# A minibinder for an HTH HARE-type domain-containing protein

The target is an HTH HARE-type domain-containing protein from Eubacteriales.

Target sequence: MKFSSNTELARHLIQKFMSDGEVHSKSDIIDYVFSESKKYELRGDMTLSIVSNAIQKMLYNDKTPYIAVRRGEYKLNNSLLREPTPYEKAYKILENARERLRSCFVITLSDSGLDVDALKSVIQRANKIDKLLDDAIQEAEKGQQEMGEQETKETEQQELEGGMQMKL

Starting binder sequence: MKEYKVEQPLVDTEEEAKAYIKENIDKPQLVVFGDKALLLTPDKKLYKIDAENDYKPVEVELN

Co-folded model of the target and the binder:
């Protein structure tokens, strides 16, 4: 099968890898695409930029059938489309914001380029911003897990109450 | 003393940082990953900056 671009091929391979409905990490998806792309006629190098951009457009887009089950781990949603919960919406928004922020910073450095204090400050600021977003993503993930556990608890309690009524 | 603007992307790993620099070799980059970074200066020298080495730049090779 021939593809008009390496982006089209990357998208195809991501769909193929995710089609088993299992949970896959971002790095597993990247490794799969690089490994499998070698089986095709490429119009140039399959680059990490191409694969990462395809991942962003497919997995971070709230219009696609993929869901994040936890940080950096994704699966194809099952055959039932349902309205996403507030936590699932927040998770996708935060992941998209994190990816966009990771590529938007421009800083000013001295021509010497080796001012240790400036480099330290920039790296520490970048880490702080990324950690804050990461913490927010974890809070959304925790809230999603707590909602699922509460629903299970309520179902079990309803079944117990229903069973007691039947015994009476 | 002159100043220059440099894009500062963030990535997750050193491998991603090296790949980013290979794809963007024509302009200065400060690619951050965790508490480390790779700096490509305008004169095409590459430095690794690491919190474990008090952020002192160490010239490295891109491979």

All structures and changes in binding described here are computed predictions, and none is confirmed by measurement.

## The binder's first and second strands

True or false: relative to the starting binder, would p.Tyr4Leu favor binding to the target?

Result: False; it is predicted to disfavor binding strongly. Binder Tyr4, in the first strand, makes a backbone hydrogen bond with target Leu109 and rests against Leu109, Ser110 and Asp111. The mutant cannot be placed on the target with confidence, so its contacts offer no explanation. The starting binder remains the parent sequence, the best so far.

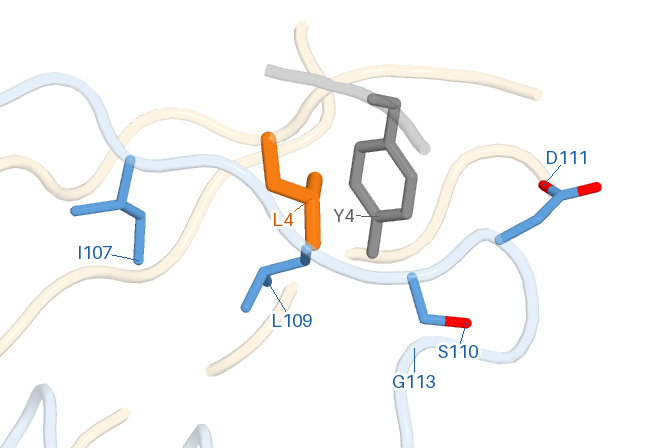
p.Tyr4Leu is overlaid on the parent's pose near target Leu109, Ser110 and Asp111, with the old side chain gray, the new one orange and target residues blue. Each close-up shows one of several predicted models, with close polar atoms joined by dashes; the discussion ignores those that don't recur across predictions.

For binding to the target, is p.Asp12Glu/p.Leu30Ile an upgrade or a downgrade?

Result: A predicted downgrade. Binder Asp12, in a loop, forms a salt bridge with target Arg102, while Leu30 in the second strand meets target Leu119 and Val122. Both swaps are conservative, yet no reliable pose emerges. A longer acid or a differently branched side chain may fit poorly, but the effects cannot be separated. Neither is kept.

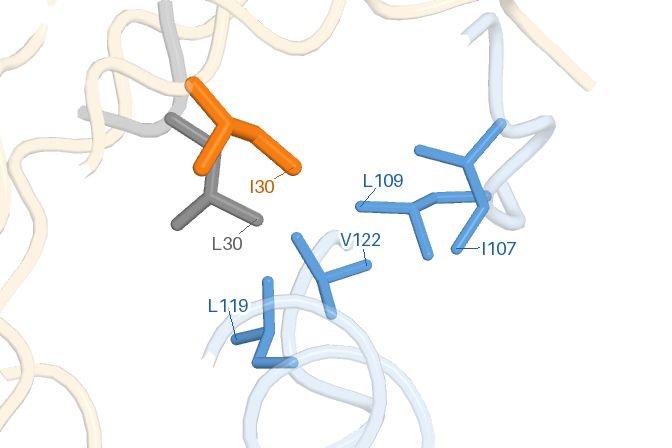
p.Leu30Ile is shown with target Ile107, Leu109, Leu119 and Val122.

Hypothetically, would p.Glu3Lys/p.Pro9Arg make this binder worse at binding the target or better?

Result: Better, by prediction. Binder residue 3 lies against target Thr108 with either charge. Further along the first strand, Pro9 only grazes target Arg102, whereas Arg9 leans on Ser103 and hydrogen-bonds to its backbone. That bond, or the removal of a proline from a strand, could help, though this pair cannot assign credit. Both mutations enter the parent sequence.

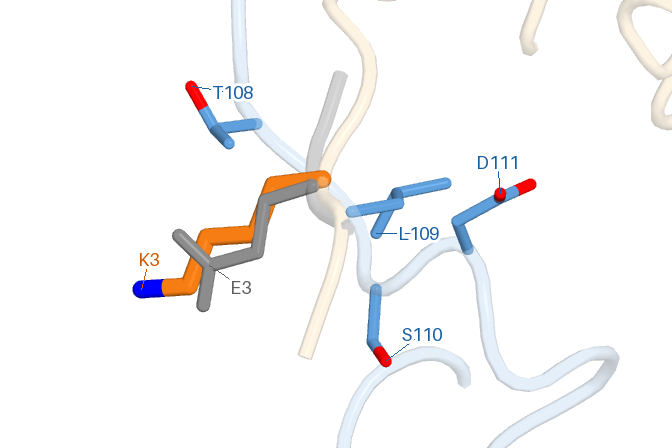
p.Glu3Lys is shown beside target Thr108, Leu109, Ser110 and Asp111.

## The face against the target helix

Following p.Val32Arg/p.Leu39Ala/p.Lys56Gln, how does the binder compare with the parent sequence?

Result: It is predicted to bind far worse. Binder Val32, in the second strand, touches target Ile123. Arg32 keeps that contact, reaches Ala126, hydrogen-bonds to Asn127 and forms a salt bridge with Asp130. However, Ala39 in the third strand loses leucine's contact with target Leu119, and binder Tyr4 loses its packing on target Leu109, Ser110 and Asp111. Loop residue 56 remains marginal. New polar bonds apparently fail to offset disrupted packing, and the mutant is dropped.

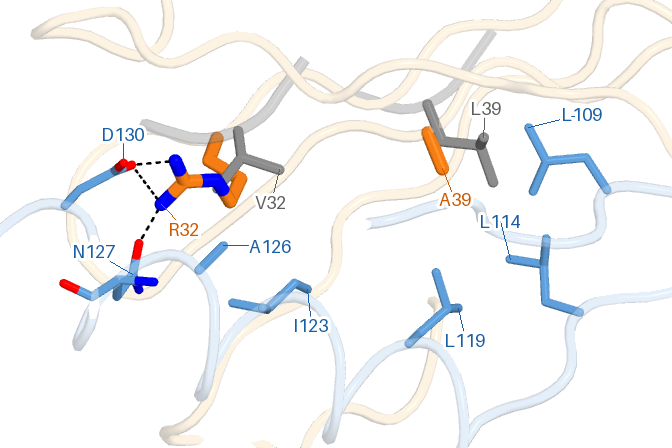
p.Val32Arg and p.Leu39Ala are shown with target Leu119, Ile123, Ala126, Asn127 and Asp130.

What does p.Glu7Ser/p.Leu10Phe/p.Lys56Pro do to the interaction with the target?

Result: It loosens the modelled interaction greatly. In the binder's first strand, Ser7 retains little of glutamate's contact with target Cys104. Phe10 keeps leucine's backbone bond to target Arg102 and its packing on Arg102 and Ala126, but trades Asp130 for Leu101. Pro56 has no steady contact, and neighboring binder Tyr55 leaves target Lys120 and Ile123. The proline may distort that loop, or the ring may be too bulky. The parent sequence stands.

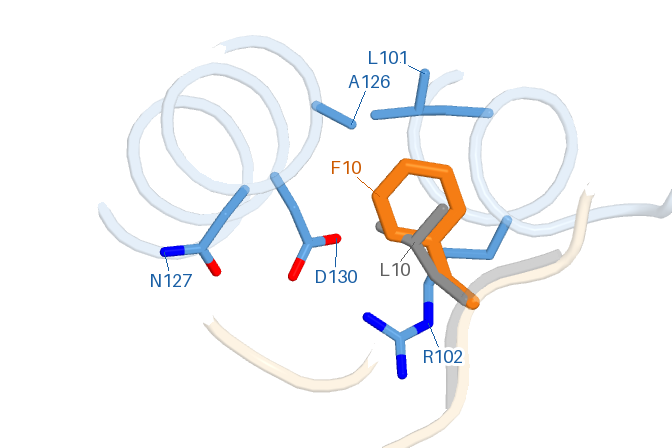
p.Leu10Phe is shown among target Leu101, Arg102, Ala126 and Asp130.

True or false: relative to the parent sequence, would p.Lys5Gln/p.Ile49Asp favor binding?

Result: False; it is expected to disfavor binding. Binder residue 5 rests on target Val106 before and after. Ile49, in the fourth strand, covers target Leu119 and Ile123, while Asp49 reaches only Ile123. Binder Tyr55 also loses its hydrogen bond to target Gln124. A charge against a hydrophobic patch is a plausible cost, although it is not tested alone. Neither mutation is retained.

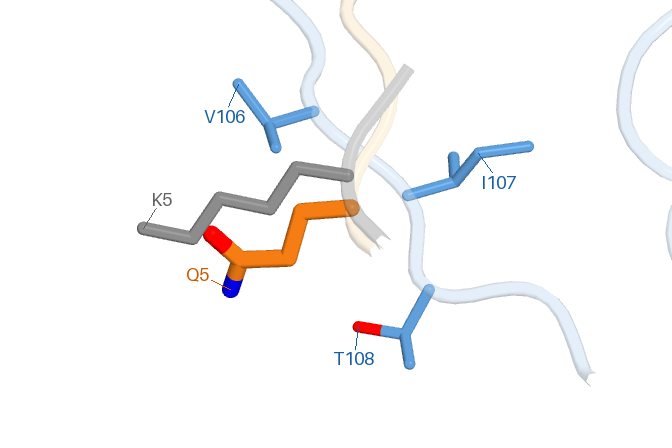
p.Lys5Gln is shown next to target Val106, Ile107 and Thr108.

## The two ends of the first strand

For binding to the target, is p.Leu10Ile an upgrade or a downgrade?

Result: An upgrade in the prediction. Binder Ile10 preserves leucine's backbone bond to target Arg102 and its packing on Arg102, Ala126 and Asp130, and adds Leu101. Isoleucine branches close to the backbone, which suits a strand, and its shape probably fills this site more snugly. The mutation joins the parent sequence.

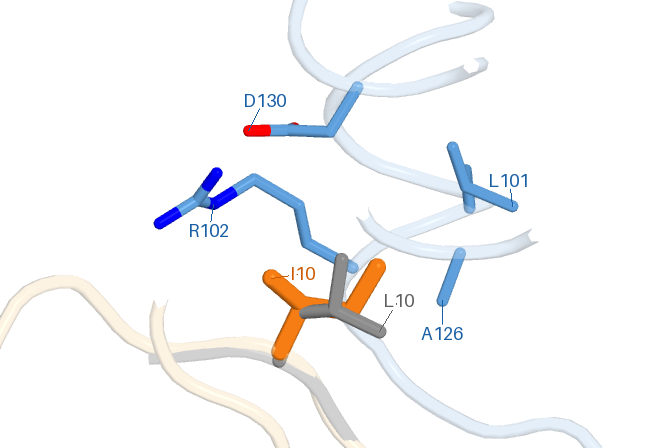
p.Leu10Ile is shown among target Leu101, Arg102, Ala126 and Asp130.

Would p.Lys3Glu/p.Lys48Phe make this binder worse at binding the target or better?

Result: Neither, as modelled. Binder residue 3 stays against target Thr108 despite the charge reversal. Residue 48, in the fourth strand, has no lasting target contact as lysine or phenylalanine, so the ring seems to have nothing to bind. The parent sequence is unchanged.

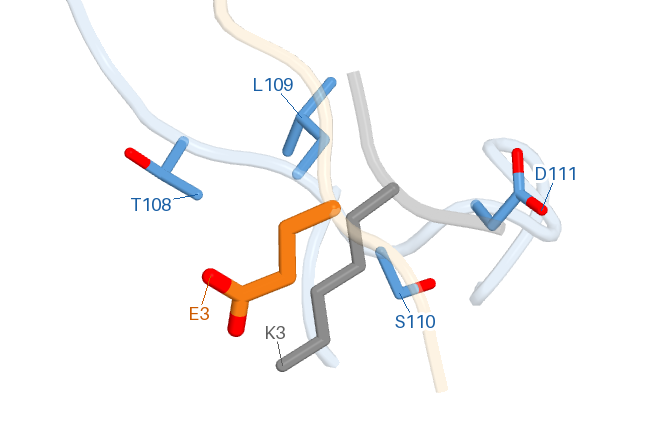
p.Lys3Glu is shown beside target Thr108, Leu109, Ser110 and Asp111.

Following p.Arg9Pro/p.Ile10Leu, how does the binder compare with the parent sequence?

Result: It is predicted to bind worse. Binder Pro9 gives up arginine's packing and hydrogen bond with target Ser103, and Leu10 loses target Leu101. The decline agrees with the earlier gain from isoleucine alone, but leaves the share of residue 9 unresolved. Arg9 and Ile10 stay.

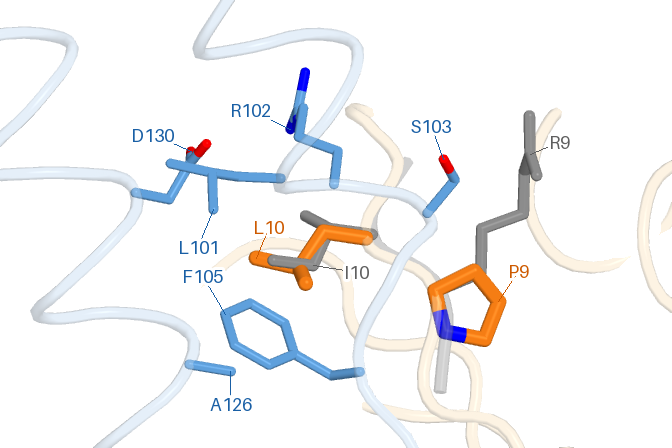
p.Arg9Pro and p.Ile10Leu are shown with target Leu101, Arg102, Ser103, Ala126 and Asp130.

## The strand pairing and nearby loops

What does p.Val6Ala do to the interaction with the target?

Result: Nothing notable; the predicted interaction holds. Binder Ala6 loses valine's packing on target Ile107 and Leu109 but keeps the backbone hydrogen bond to Ile107. Binder Leu30 now touches Ile107, perhaps compensating. The backbone pairing seems to matter more here than side-chain size. Val6 is retained.

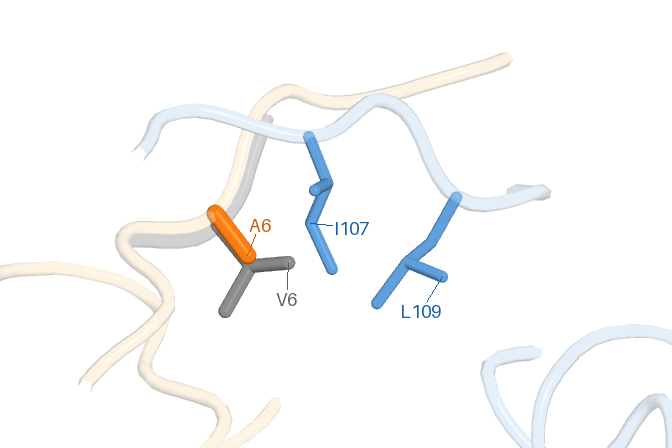
p.Val6Ala is shown opposite target Ile107 and Leu109.

True or false: relative to the parent sequence, would p.Tyr4Leu/p.Glu7Leu/p.Lys48Phe favor binding?

Result: False; predicted binding is essentially unaffected. Binder Leu4 keeps the backbone bond to target Leu109 without tyrosine's packing. Leu7 only brushes target Cys104, where glutamate sat more closely, and Phe48 makes no steady contact. Leu4 is tolerated here although it was very costly in the starting binder, so its effect appears to depend on the surrounding sequence. The mutant is not adopted.

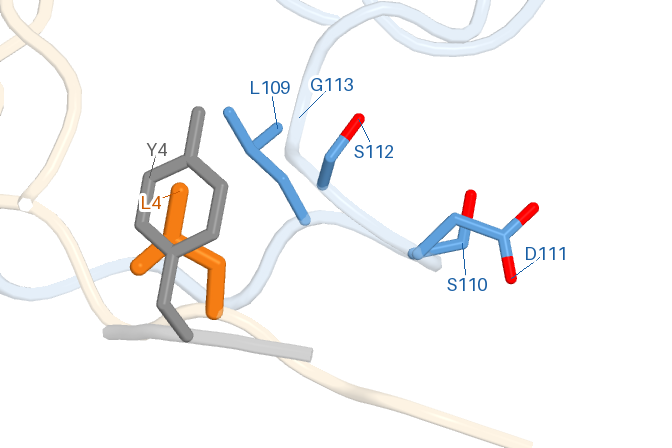
p.Tyr4Leu is shown along target Leu109, Ser110, Asp111 and Ser112.

For binding to the target, is p.Lys3Glu alone an upgrade or a downgrade?

Result: Neither; a sideways move in the prediction. Both binder side chains lie against target Thr108, which is uncharged. This indifference suggests that the earlier gain from p.Glu3Lys/p.Pro9Arg came mainly from Arg9. The parent sequence keeps Lys3.

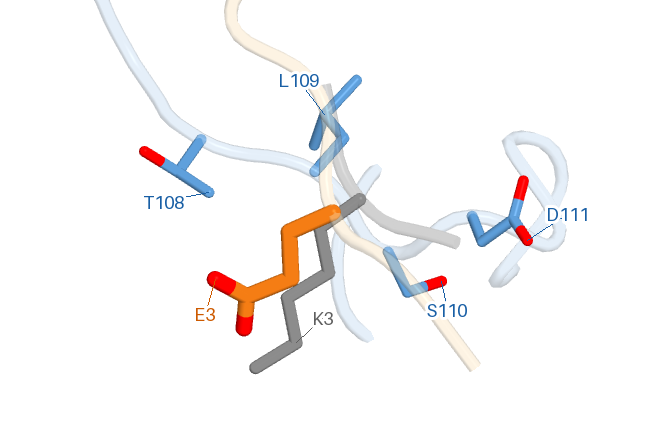
p.Lys3Glu is shown with target Thr108 and its neighbors Leu109, Ser110 and Asp111.

Hypothetically, would p.Tyr4Lys make this binder worse at binding the target or better?

Result: Neither better nor worse, by prediction. Binder Lys4 maintains the backbone bond to target Leu109 and replaces tyrosine's packing with a salt bridge to target Asp111. Surface salt bridges compete with water, and this one may only repay the packing lost. The mutation is not carried forward.

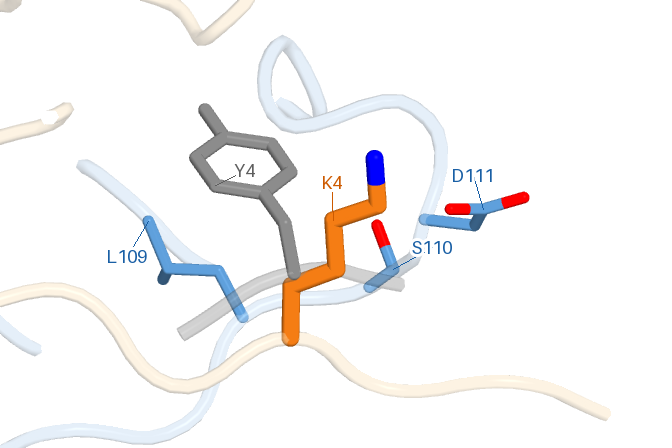
p.Tyr4Lys is shown with target Leu109, Ser110 and Asp111.

Following p.Gly34His/p.Lys56Ile, how does the binder compare with the parent sequence?

Result: It is expected to bind comparably. Both positions lie in binder loops. Residue 34 skims target Ile123 and Asn127 before and after, and residue 56 does the same at target Val116. Neither new side chain engages the target firmly, which probably explains the small effect. The parent sequence remains.

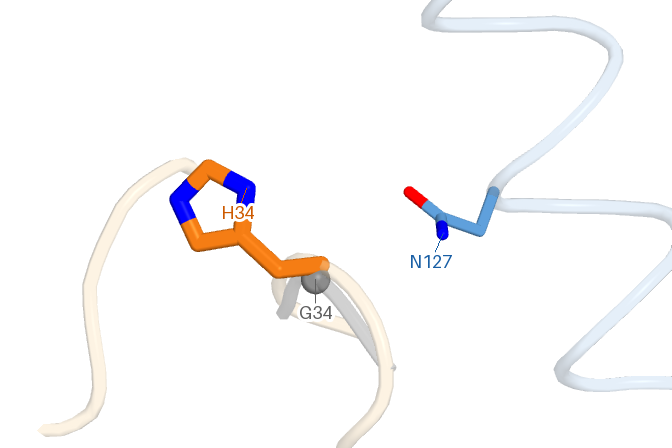
p.Gly34His is shown near target Asn127.

What does p.Tyr4Leu/p.Glu7Leu/p.Gln8Phe do to the interaction with the target?

Result: It tightens the predicted interaction. Binder Phe8 keeps glutamine's backbone bond and packing with target Phe105 and also reaches Ile107 and Val122, a hydrophobic patch between the target's strand and helix. Leu4 still pairs with target Leu109 but now rests on Ser112, and Leu7 takes over the contact with target Cys104. Binder Lys2 gains a backbone bond to target Ser112, while Ile10 loses its own to Arg102.

The same two leucines gave no gain alongside p.Lys48Phe, so Phe8 is the likeliest contributor, though it is never tested alone. All three mutations enter the parent sequence.

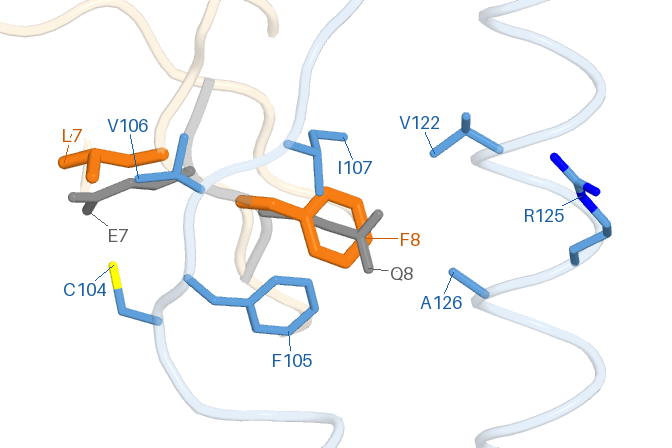
p.Gln8Phe and p.Glu7Leu are shown with target Cys104, Phe105, Ile107 and Val122.

## Side chains around the hydrophobic center

True or false: relative to the parent sequence, would p.Ile49Tyr favor binding?

Result: False; it is predicted to disfavor binding. Binder Tyr49 touches target Leu119 and Ile123 just as isoleucine does. Elsewhere, binder Phe8 leaves target Val122, and binder Tyr55 and Lys2 lose hydrogen bonds to target Gln124 and Ser112, respectively. The larger ring may nudge the partners out of their best fit. Ile49 stays.

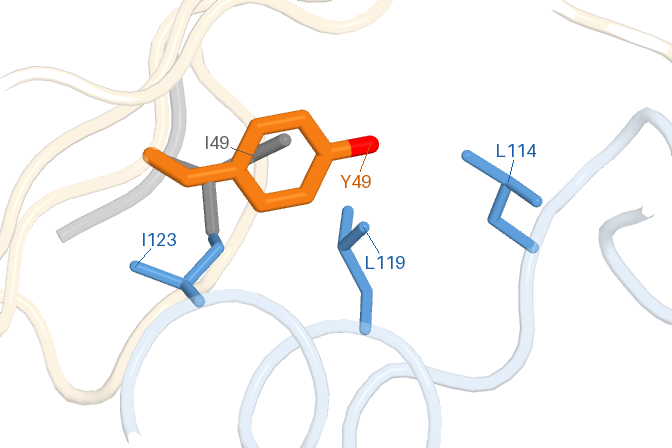
p.Ile49Tyr is shown against target Leu114, Leu119 and Ile123.

For binding to the target, is p.Ile10Val/p.Asp35His an upgrade or a downgrade?

Result: A computed downgrade. Binder Val10 still touches target Arg102 but falls short of Leu101 and Ala126. In a binder loop, His35 hydrogen-bonds to target Asn127, which aspartate scarcely reached. The lost packing may outweigh that bond, though the mutations are not separated. Neither is kept.

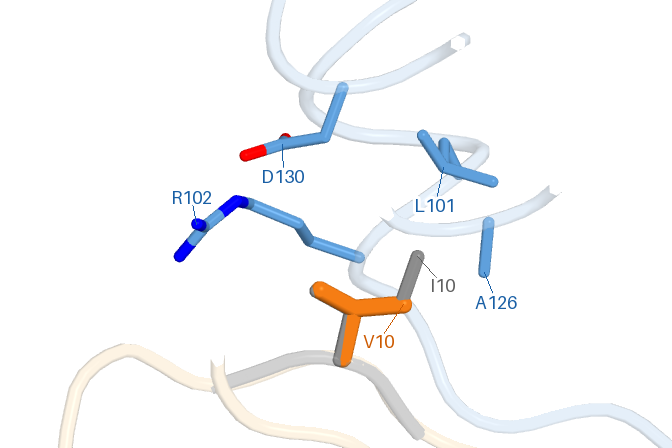
p.Ile10Val is shown among target Leu101, Arg102, Ala126 and Asp130.

Would p.Leu4Val make this binder worse at binding the target or better?

Result: Neither, according to the prediction. Binder Val4 keeps the backbone bond to target Leu109 and the contact with Ser112, and adds packing on Leu109. Binder Leu30 meanwhile loses Leu109, so the changes may cancel. Leu4 is retained.

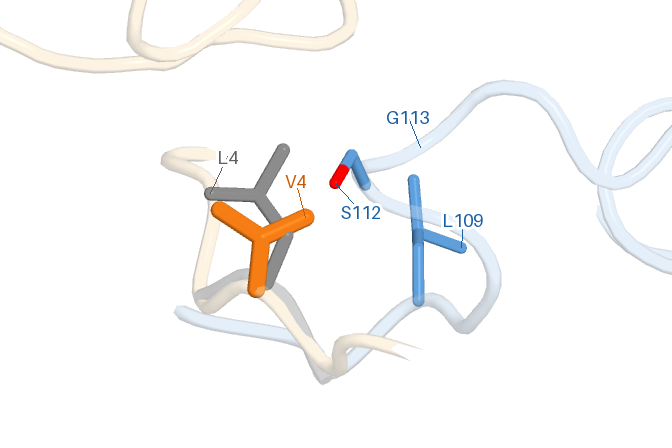
p.Leu4Val is shown with target Leu109, Ser112 and Gly113.

## The whole interface

The best design carries p.Glu3Lys/p.Tyr4Leu/p.Glu7Leu/p.Gln8Phe/p.Pro9Arg/p.Leu10Ile. It is predicted to bind far better than the starting binder, with a confidently modelled interface.

Final binder sequence: MKKLKVLFRIVDTEEEAKAYIKENIDKPQLVVFGDKALLLTPDKKLYKIDAENDYKPVEVELN

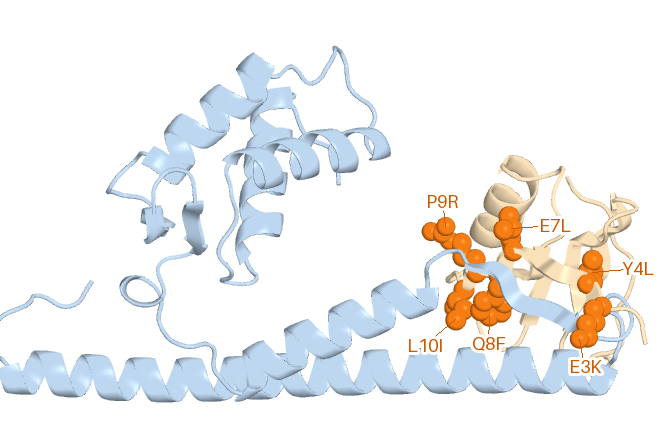
The final complex shows the target in pale blue, the binder in pale orange and side chains that differ from the start as orange spheres.

The predictions favor a binder strand that pairs with the target's strand, with backbone bonds from binder residues 4, 6 and 8 to target Leu109, Ile107 and Phe105, extended by binder Lys2 to target Asp111 and Ser112. Along it, the favored side chains appear to be an aromatic at 8, arginine rather than proline at 9, and isoleucine at 10. Positions 3 and 6 tolerate the substitutions tried, as does position 4 in the improved sequences.

Against the target helix, the favored designs keep binder Leu30, Val32, Ala37 and Ile49 as a compact hydrophobic face over target Leu119 and Ile123. Binder Tyr55 bonds to target Gln124, and binder Asp12 pairs with target Arg102.

The predictions argue against a bulky ring at binder position 49. With less certainty, because the mutations came in groups, they also discourage charges at 32 or 49, alanine at 39, phenylalanine or valine at 10, and proline at 56. A new salt bridge or hydrogen bond brings no predicted gain in the mutants that pay for it with hydrophobic packing.